Student: What surface does this minibinder cover on its target, an acetyltransferase family protein from Francisellaceae?

Target: MNLQTLSLSEIYYEDTLNLIRESNYDFSWSDKQIFETFKKKNNIAFGLFNNEELIGISFYLLALDEAELLYITLRKDFRNKGLAYYFLEDNIRSLTKKDIKSIFLEVDLTNLFAIKLYEKLHFKNISMRKNYYKYPNGKTSDALIYQLRIED

Starting binder: RDSLRRLIASVPPDSERGALLREFGEELLAIDPARGRLQFRRVLNVAPDLSVAALKDLMERVREAFERDGGPSLEEFFEIRREVQEEEAR

Computed backbone of the complex, before any changes:
Amino acid sequence: MNLQTLSLSEIYYEDTLNLIRESNYDFSWSDKQIFETFKKKNNIAFGLFNNEELIGISFYLLALDEAELLYITLRKDFRNKGLAYYFLEDNIRSLTKKDIKSIFLEVDLTNLFAIKLYEKLHFKNISMRKNYYKYPNGKTSDALIYQLRIED
Amino acid sequence: RDSLRRLIASVPPDSERGALLREFGEELLAIDPARGRLQFRRVLNVAPDLSVAALKDLMERVREAFERDGGPSLEEFFEIRREVQEEEAR
């Protein structure tokens, strides 16, 4: 594998849509919302490439010196190989160069894989929200809020 | 905690938009600084894309959810943003 992480421009919009559609159906953003993420100055999209092929994406929103991870996915055939750790580590390095001081995320407490991944990257649980996610079937689940503080 | 105060302080107060944002940030700070920081950061991010009227509508909806159950989830927040933009475009 020849892996590279790049900031994505809107030329990767169709590749991004294809990757999201192949990943799972739980992502609720419309095609228009995804496109607007690429266009906004205060958002960043990263792509993980294997050679020239897009195999992973992540979206962040920025305000002042803080970032929030909105979404991350890898193509199914590249999962469970440690690539999410590598990709997020590259994301963190890139955000550090942009003078970001903290990265935030929220995660369903039942997503044990993602929680372990974030903790391995030194994210800390700073809050929990009861009944935060509300699903169409009327069920709810709790969220964990994580923060990574980027050292000076 | 100082984090929400820093976000509020970063907003120049010298426009109608800036004054509204600072007032909103102070309201969240008074209720719950940790949860307020989350919502305020999202509002700061989308504010430049909205008219003042749409921004006021967004803030009202976020505040109502914040008082009710601690604020919208990420998904709910962006649904609210879409709704305020669509309603204005009509």

Tutor: It covers target strands bearing acidic Glu66, Glu68 and Glu106 and hydrophobic Leu61 and Leu70, and reaches Trp29 and the stretch from Arg129 to Lys134. All structures and binding effects here are computed, and only experiments could confirm them.

Student: What does the first step, A34I/F78M, do?

Tutor: Predicted binding is about the same, so the start remains the working design. On the binder's third helix, Ile34 gains contact with target Ile126. On its fifth, Met78 keeps target Trp29 but trades Leu70 for Gln33.

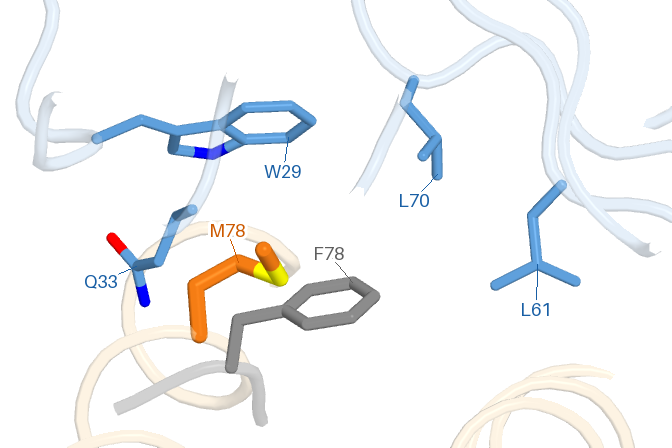
F78M beside target Trp29, Gln33 and Leu70, with the old side chain gray, the new orange and target residues blue. Each close-up shows one of several predicted models, with close polar atoms joined by dashes; the text counts only contacts that most of the models share.

Student: And R42S/E76Y?

Tutor: It is predicted to bind far worse, with no reliable placement. Binder Arg42 forms salt bridges with target Glu68 and Glu106, which serine cannot, whereas binder Glu76 only grazes the target. That suggests Arg42 is the costlier loss.

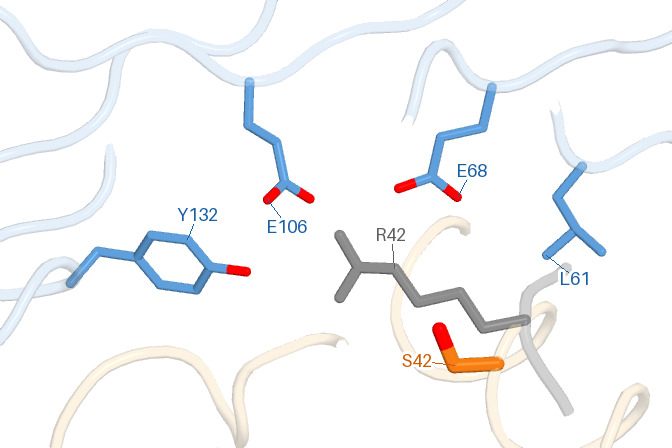
R42S with target Leu61, Glu68 and Glu106.

Student: What about G70Q/F78M/R81Y?

Tutor: The modelled interface improves greatly, making this the working design. In the binder's loop, Gln70 supplies a side chain that packs against target Arg129 and hydrogen-bonds to the Lys130 backbone. Binder Tyr81 replaces an arginine that barely reached target Lys40, packing on Gln33 and hydrogen-bonding to Glu36. Met78 repeats its earlier contacts, and no swap earns sole credit.

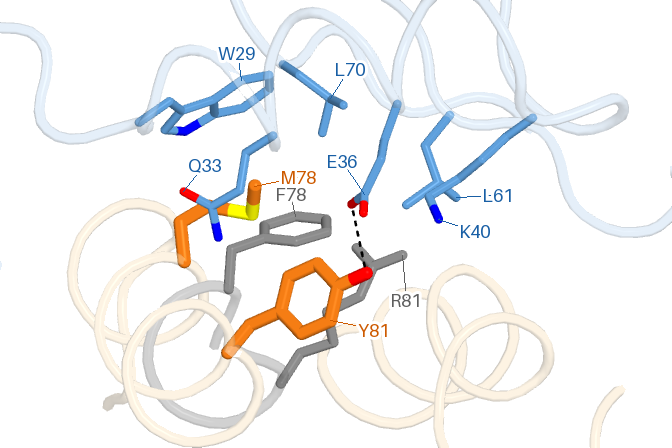
F78M and R81Y with target Trp29, Gln33, Glu36 and Lys40.

Student: How does D69T/S73R/L74E fare?

Tutor: It is predicted to destabilize the complex severely, leaving the binder's position uncertain. The swaps replace Asp69, paired with target Lys134; Ser73, against target Tyr132 and Tyr133; and Leu74, against target Leu70. Any could be responsible.

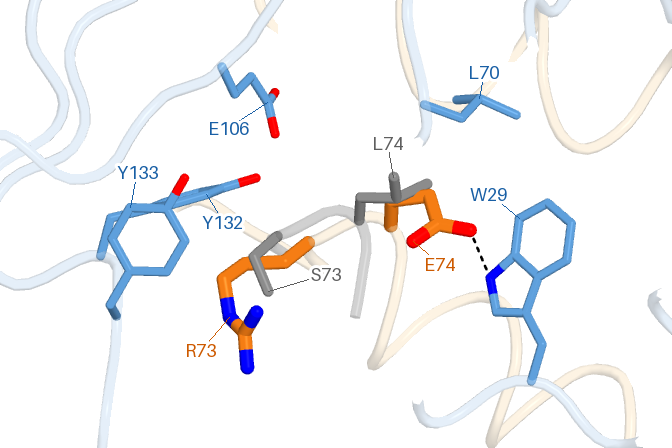
L74E and S73R with target Leu70, Tyr132 and Tyr133.

Student: And Q70G/E75A?

Tutor: The modelled interaction gets much weaker. Binder Gly70 keeps only a backbone hydrogen bond to target Arg129, and Ala75 loses glutamate's hydrogen bond to target Ser28. This fits a useful role for Gln70, without isolating it.

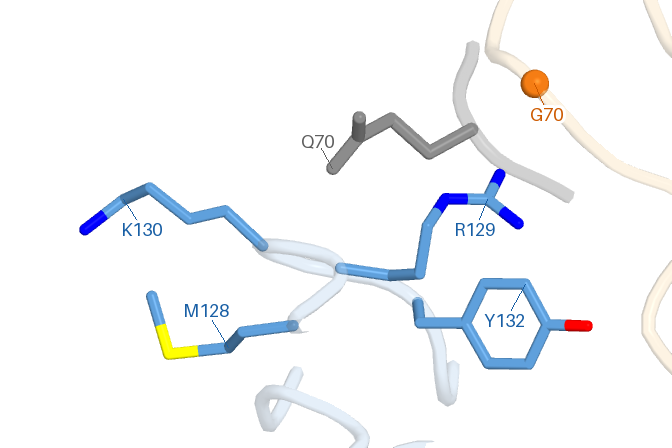
Q70G with target Arg129 and Lys130.

Student: What happens with R6K/G71Y/E75D?

Tutor: It is expected to hurt badly. Binder Lys6, on the first helix, loses arginine's salt bridge to target Asp65. Binder Tyr71 packs on target Tyr132 and Asp75 hydrogen-bonds to target Ser28 and Trp29, but binder Asp69 and Gln70 lose their partners. Replacing flexible glycine may distort the loop.

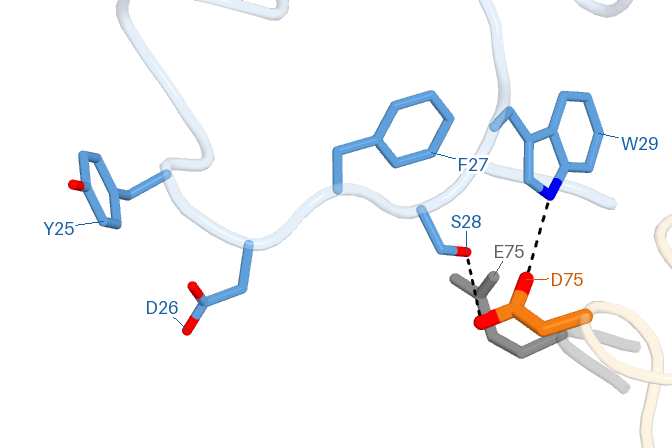
E75D with target Ser28 and Trp29.

Student: And R6D/L7Q/Q70H?

Tutor: The modelled interface deteriorates. Binder Gln7 stays against target Leu64 and adds a hydrogen bond to Glu66. However, binder Asp6 cannot pair with target Asp65, and His70 gives up glutamine's contacts, merely brushing target Tyr132.

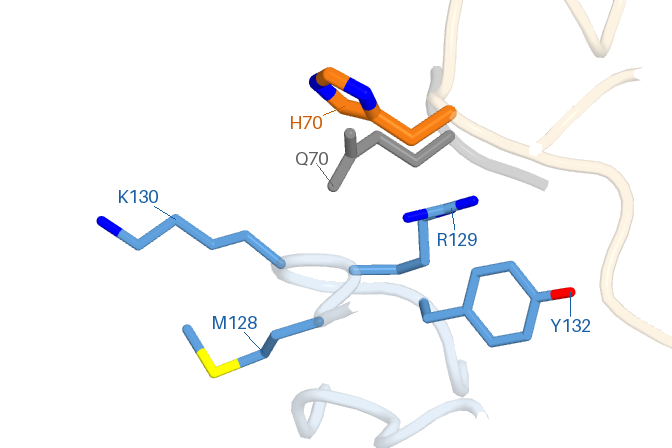
Q70H with target Arg129, Lys130 and Tyr132.

Student: What of L38R/L74E/E76A?

Tutor: Predicted binding barely changes, so the working design stays. Binder Arg38 gains salt bridges to target Glu68 and Glu106, while Ala76 drops the working design's bridge to target Lys134. Binder Glu74 still packs on target Leu70 and hydrogen-bonds to Trp29. Gains and losses may cancel.

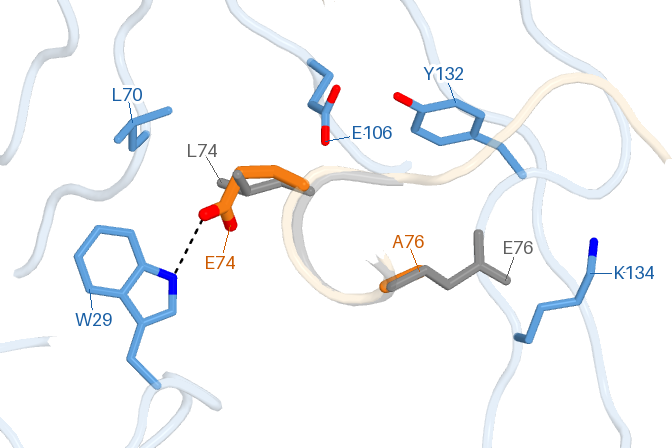
L74E and E76A with target Trp29, Leu70 and Lys134.

Student: How about R41W/E75L?

Tutor: It is predicted to bind much worse. Binder Trp41 packs broadly, including on target Leu61 and Phe104, but forfeits arginine's salt bridges to Glu66 and Glu68. Binder Leu75 loses the hydrogen bond to target Ser28. Extra packing apparently cannot replace these polar contacts.

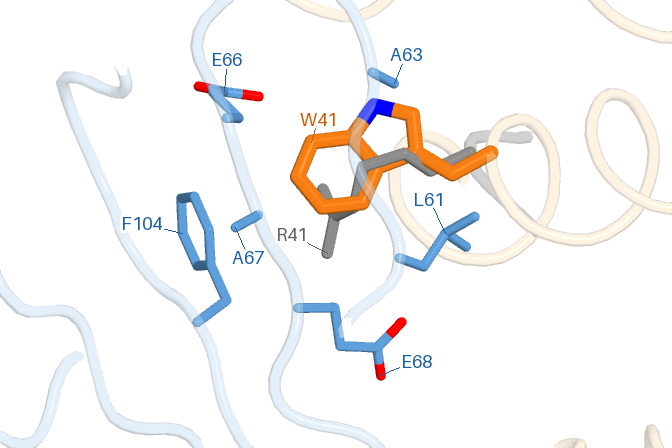
R41W with target Leu61, Glu66, Glu68 and Phe104.

Student: And L29A/R37K?

Tutor: It is predicted to stabilize the complex, and becomes the working design. Binder Lys37 keeps the salt bridge to target Glu66 but loses packing on Phe104. Binder position 29, on the second helix, has no lasting target contact either way. The contacts don't explain this gain.

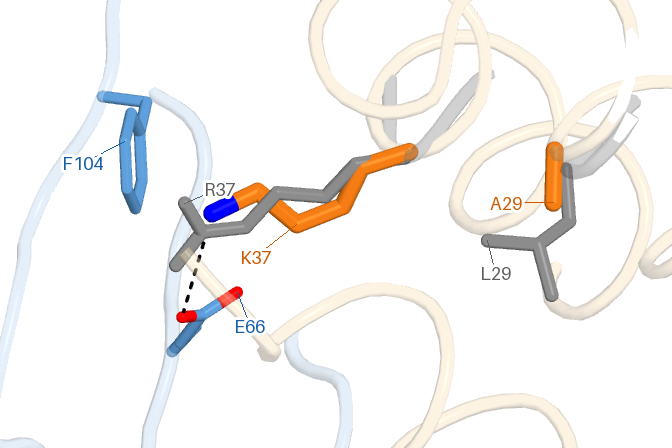
R37K and L29A with target Glu66 and Phe104.

Student: What does A34I/Q85E do?

Tutor: The modelled interaction gets weaker. Binder Ile34 only skims the target. Binder Glu85 gains a salt bridge to target Lys32, but puts negative charge beside Glu36, which glutamine hydrogen-bonded. Repulsion there is a plausible cause.

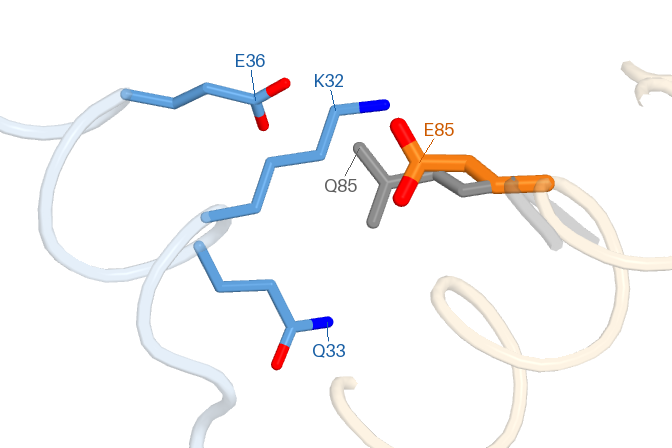
Q85E with target Lys32 and Glu36.

Student: And D69T/G71W?

Tutor: The modelled interface deteriorates sharply. Binder Thr69 loses the salt bridge to target Lys134, and Trp71, for all its bulk, hardly meets target Tyr132. Binder Gln70 loses its contacts too, again suggesting a disturbed loop.

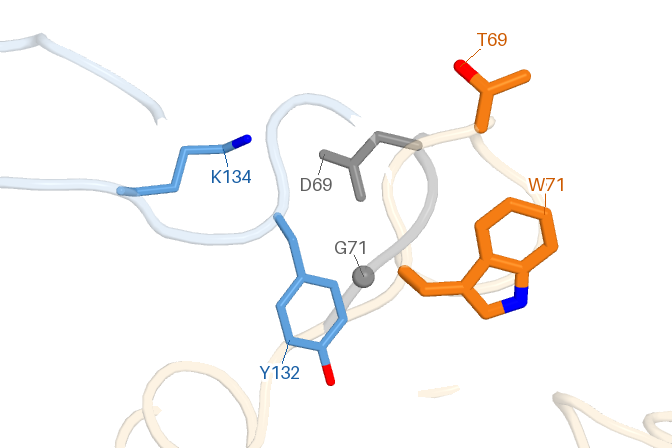
G71W and D69T with target Tyr132 and Lys134.

Student: What about R41Y/R42I/Y81R?

Tutor: It is expected to hurt greatly, and no dependable arrangement emerges. The swaps remove both binder arginines bridging target Glu66, Glu68 and Glu106, plus the tyrosine bonded to target Glu36. Leaving that acidic cluster short of partners probably matters.

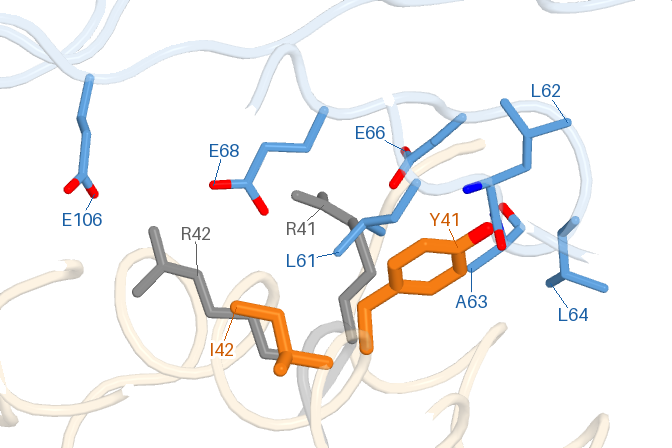
R41Y and R42I, laid onto the earlier design's pose, with target Glu66, Glu68 and Glu106.

Student: And R6H/L74Y?

Tutor: It is predicted to bind far worse. Binder His6 loses arginine's contacts with target Leu64 and Asp65. Binder Tyr74 adds packing on target Trp29 and Leu61, but loses the backbone hydrogen bond to Glu106, perhaps because the ring shifts the helix.

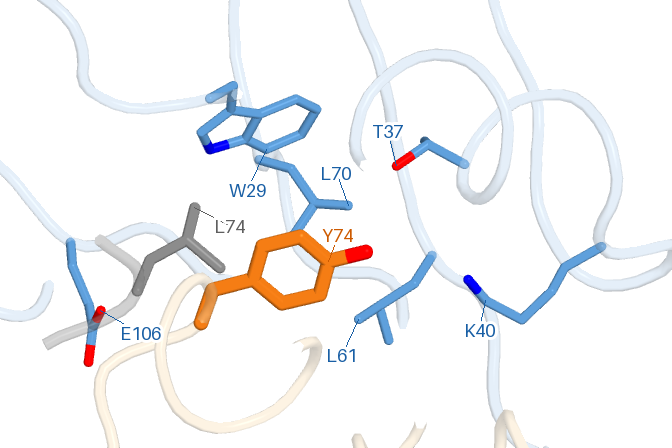
L74Y with target Trp29, Leu61, Leu70 and Glu106.

Student: How does R41D/D69E/Q70R turn out?

Tutor: It is predicted to destabilize the complex heavily, with no trustworthy pose. Binder Asp41 would face target Glu66 and Glu68, and binder Arg70 would neighbour target Arg129, both likely repulsive. Binder Glu69 lengthens the side chain that paired with target Lys134.

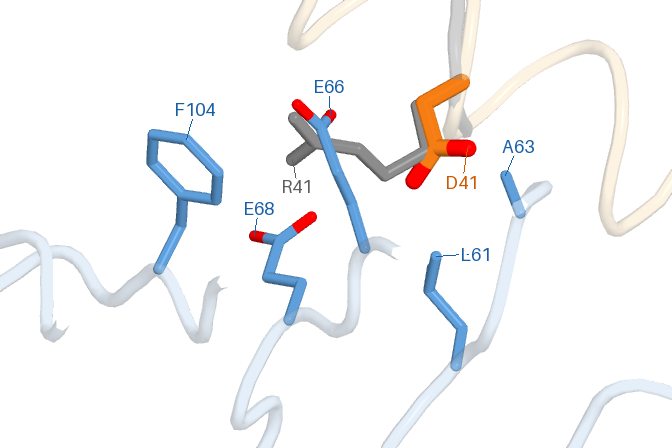
R41D, laid onto the earlier design's pose, with target Glu66 and Glu68.

Student: And R6V/R35D/Y81K?

Tutor: The modelled interaction gets far weaker. Binder Asp35 turns a like-charge encounter with target Arg129 into a salt bridge. But binder Val6 loses target Leu64 and Asp65, and binder Lys81 abandons target Glu36 and sits near positively charged Lys40. Those losses seem to outweigh the new pair.

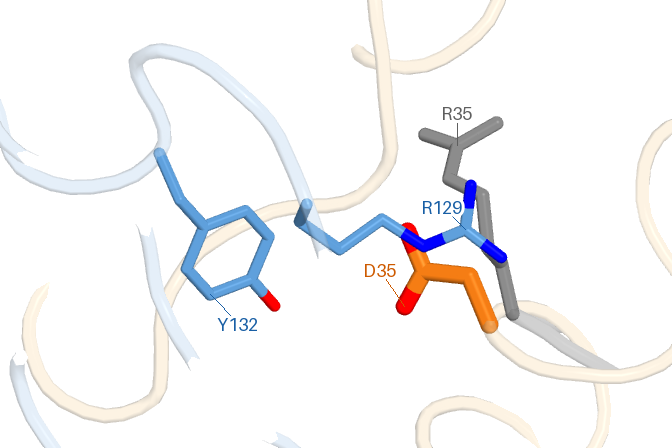
R35D with target Arg129 and Tyr132.

Student: Which design comes out best overall?

Tutor: The one carrying G70Q/F78M/R81Y and L29A/R37K, which is predicted to bind far better than the start.

Final binder: RDSLRRLIASVPPDSERGALLREFGEELAAIDPARGKLQFRRVLNVAPDLSVAALKDLMERVREAFERDQGPSLEEFMEIYREVQEEEAR

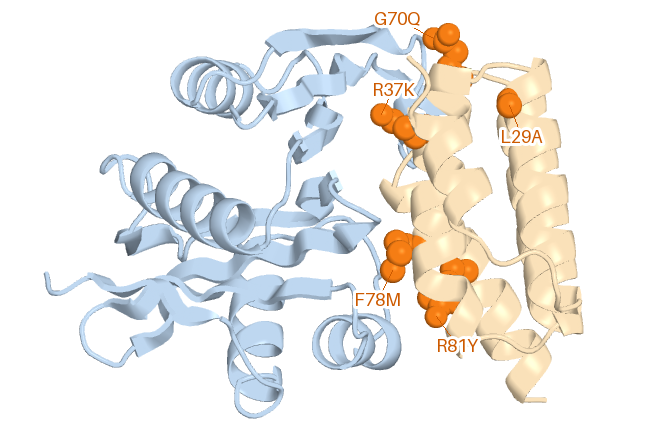
The whole final complex, target pale blue and binder pale orange, with side chains that differ from the start as orange spheres.

Student: So what does this target want from a binder?

Tutor: The predictions favor positive charge against its acids: binder Arg41 and Arg42 for target Glu66, Glu68 and Glu106, Lys37 for Glu66, and Arg6 for Asp65. In the binder's loop, they favor Asp69 for target Lys134, Gln70 against target Arg129 and Lys130, and glycine at 71. On the fifth helix, they favor Leu74 against target Leu70, though glutamate can fit, Met78 against target Trp29 and Gln33, and neutral hydrogen-bonding Tyr81 and Gln85 for target Glu36.

They disfavor replacing binder Arg6, Arg41, Arg42 or Glu75, putting aromatic bulk at binder 71 or 74, and placing like charges together. Because swaps came in groups, each preference remains an inference.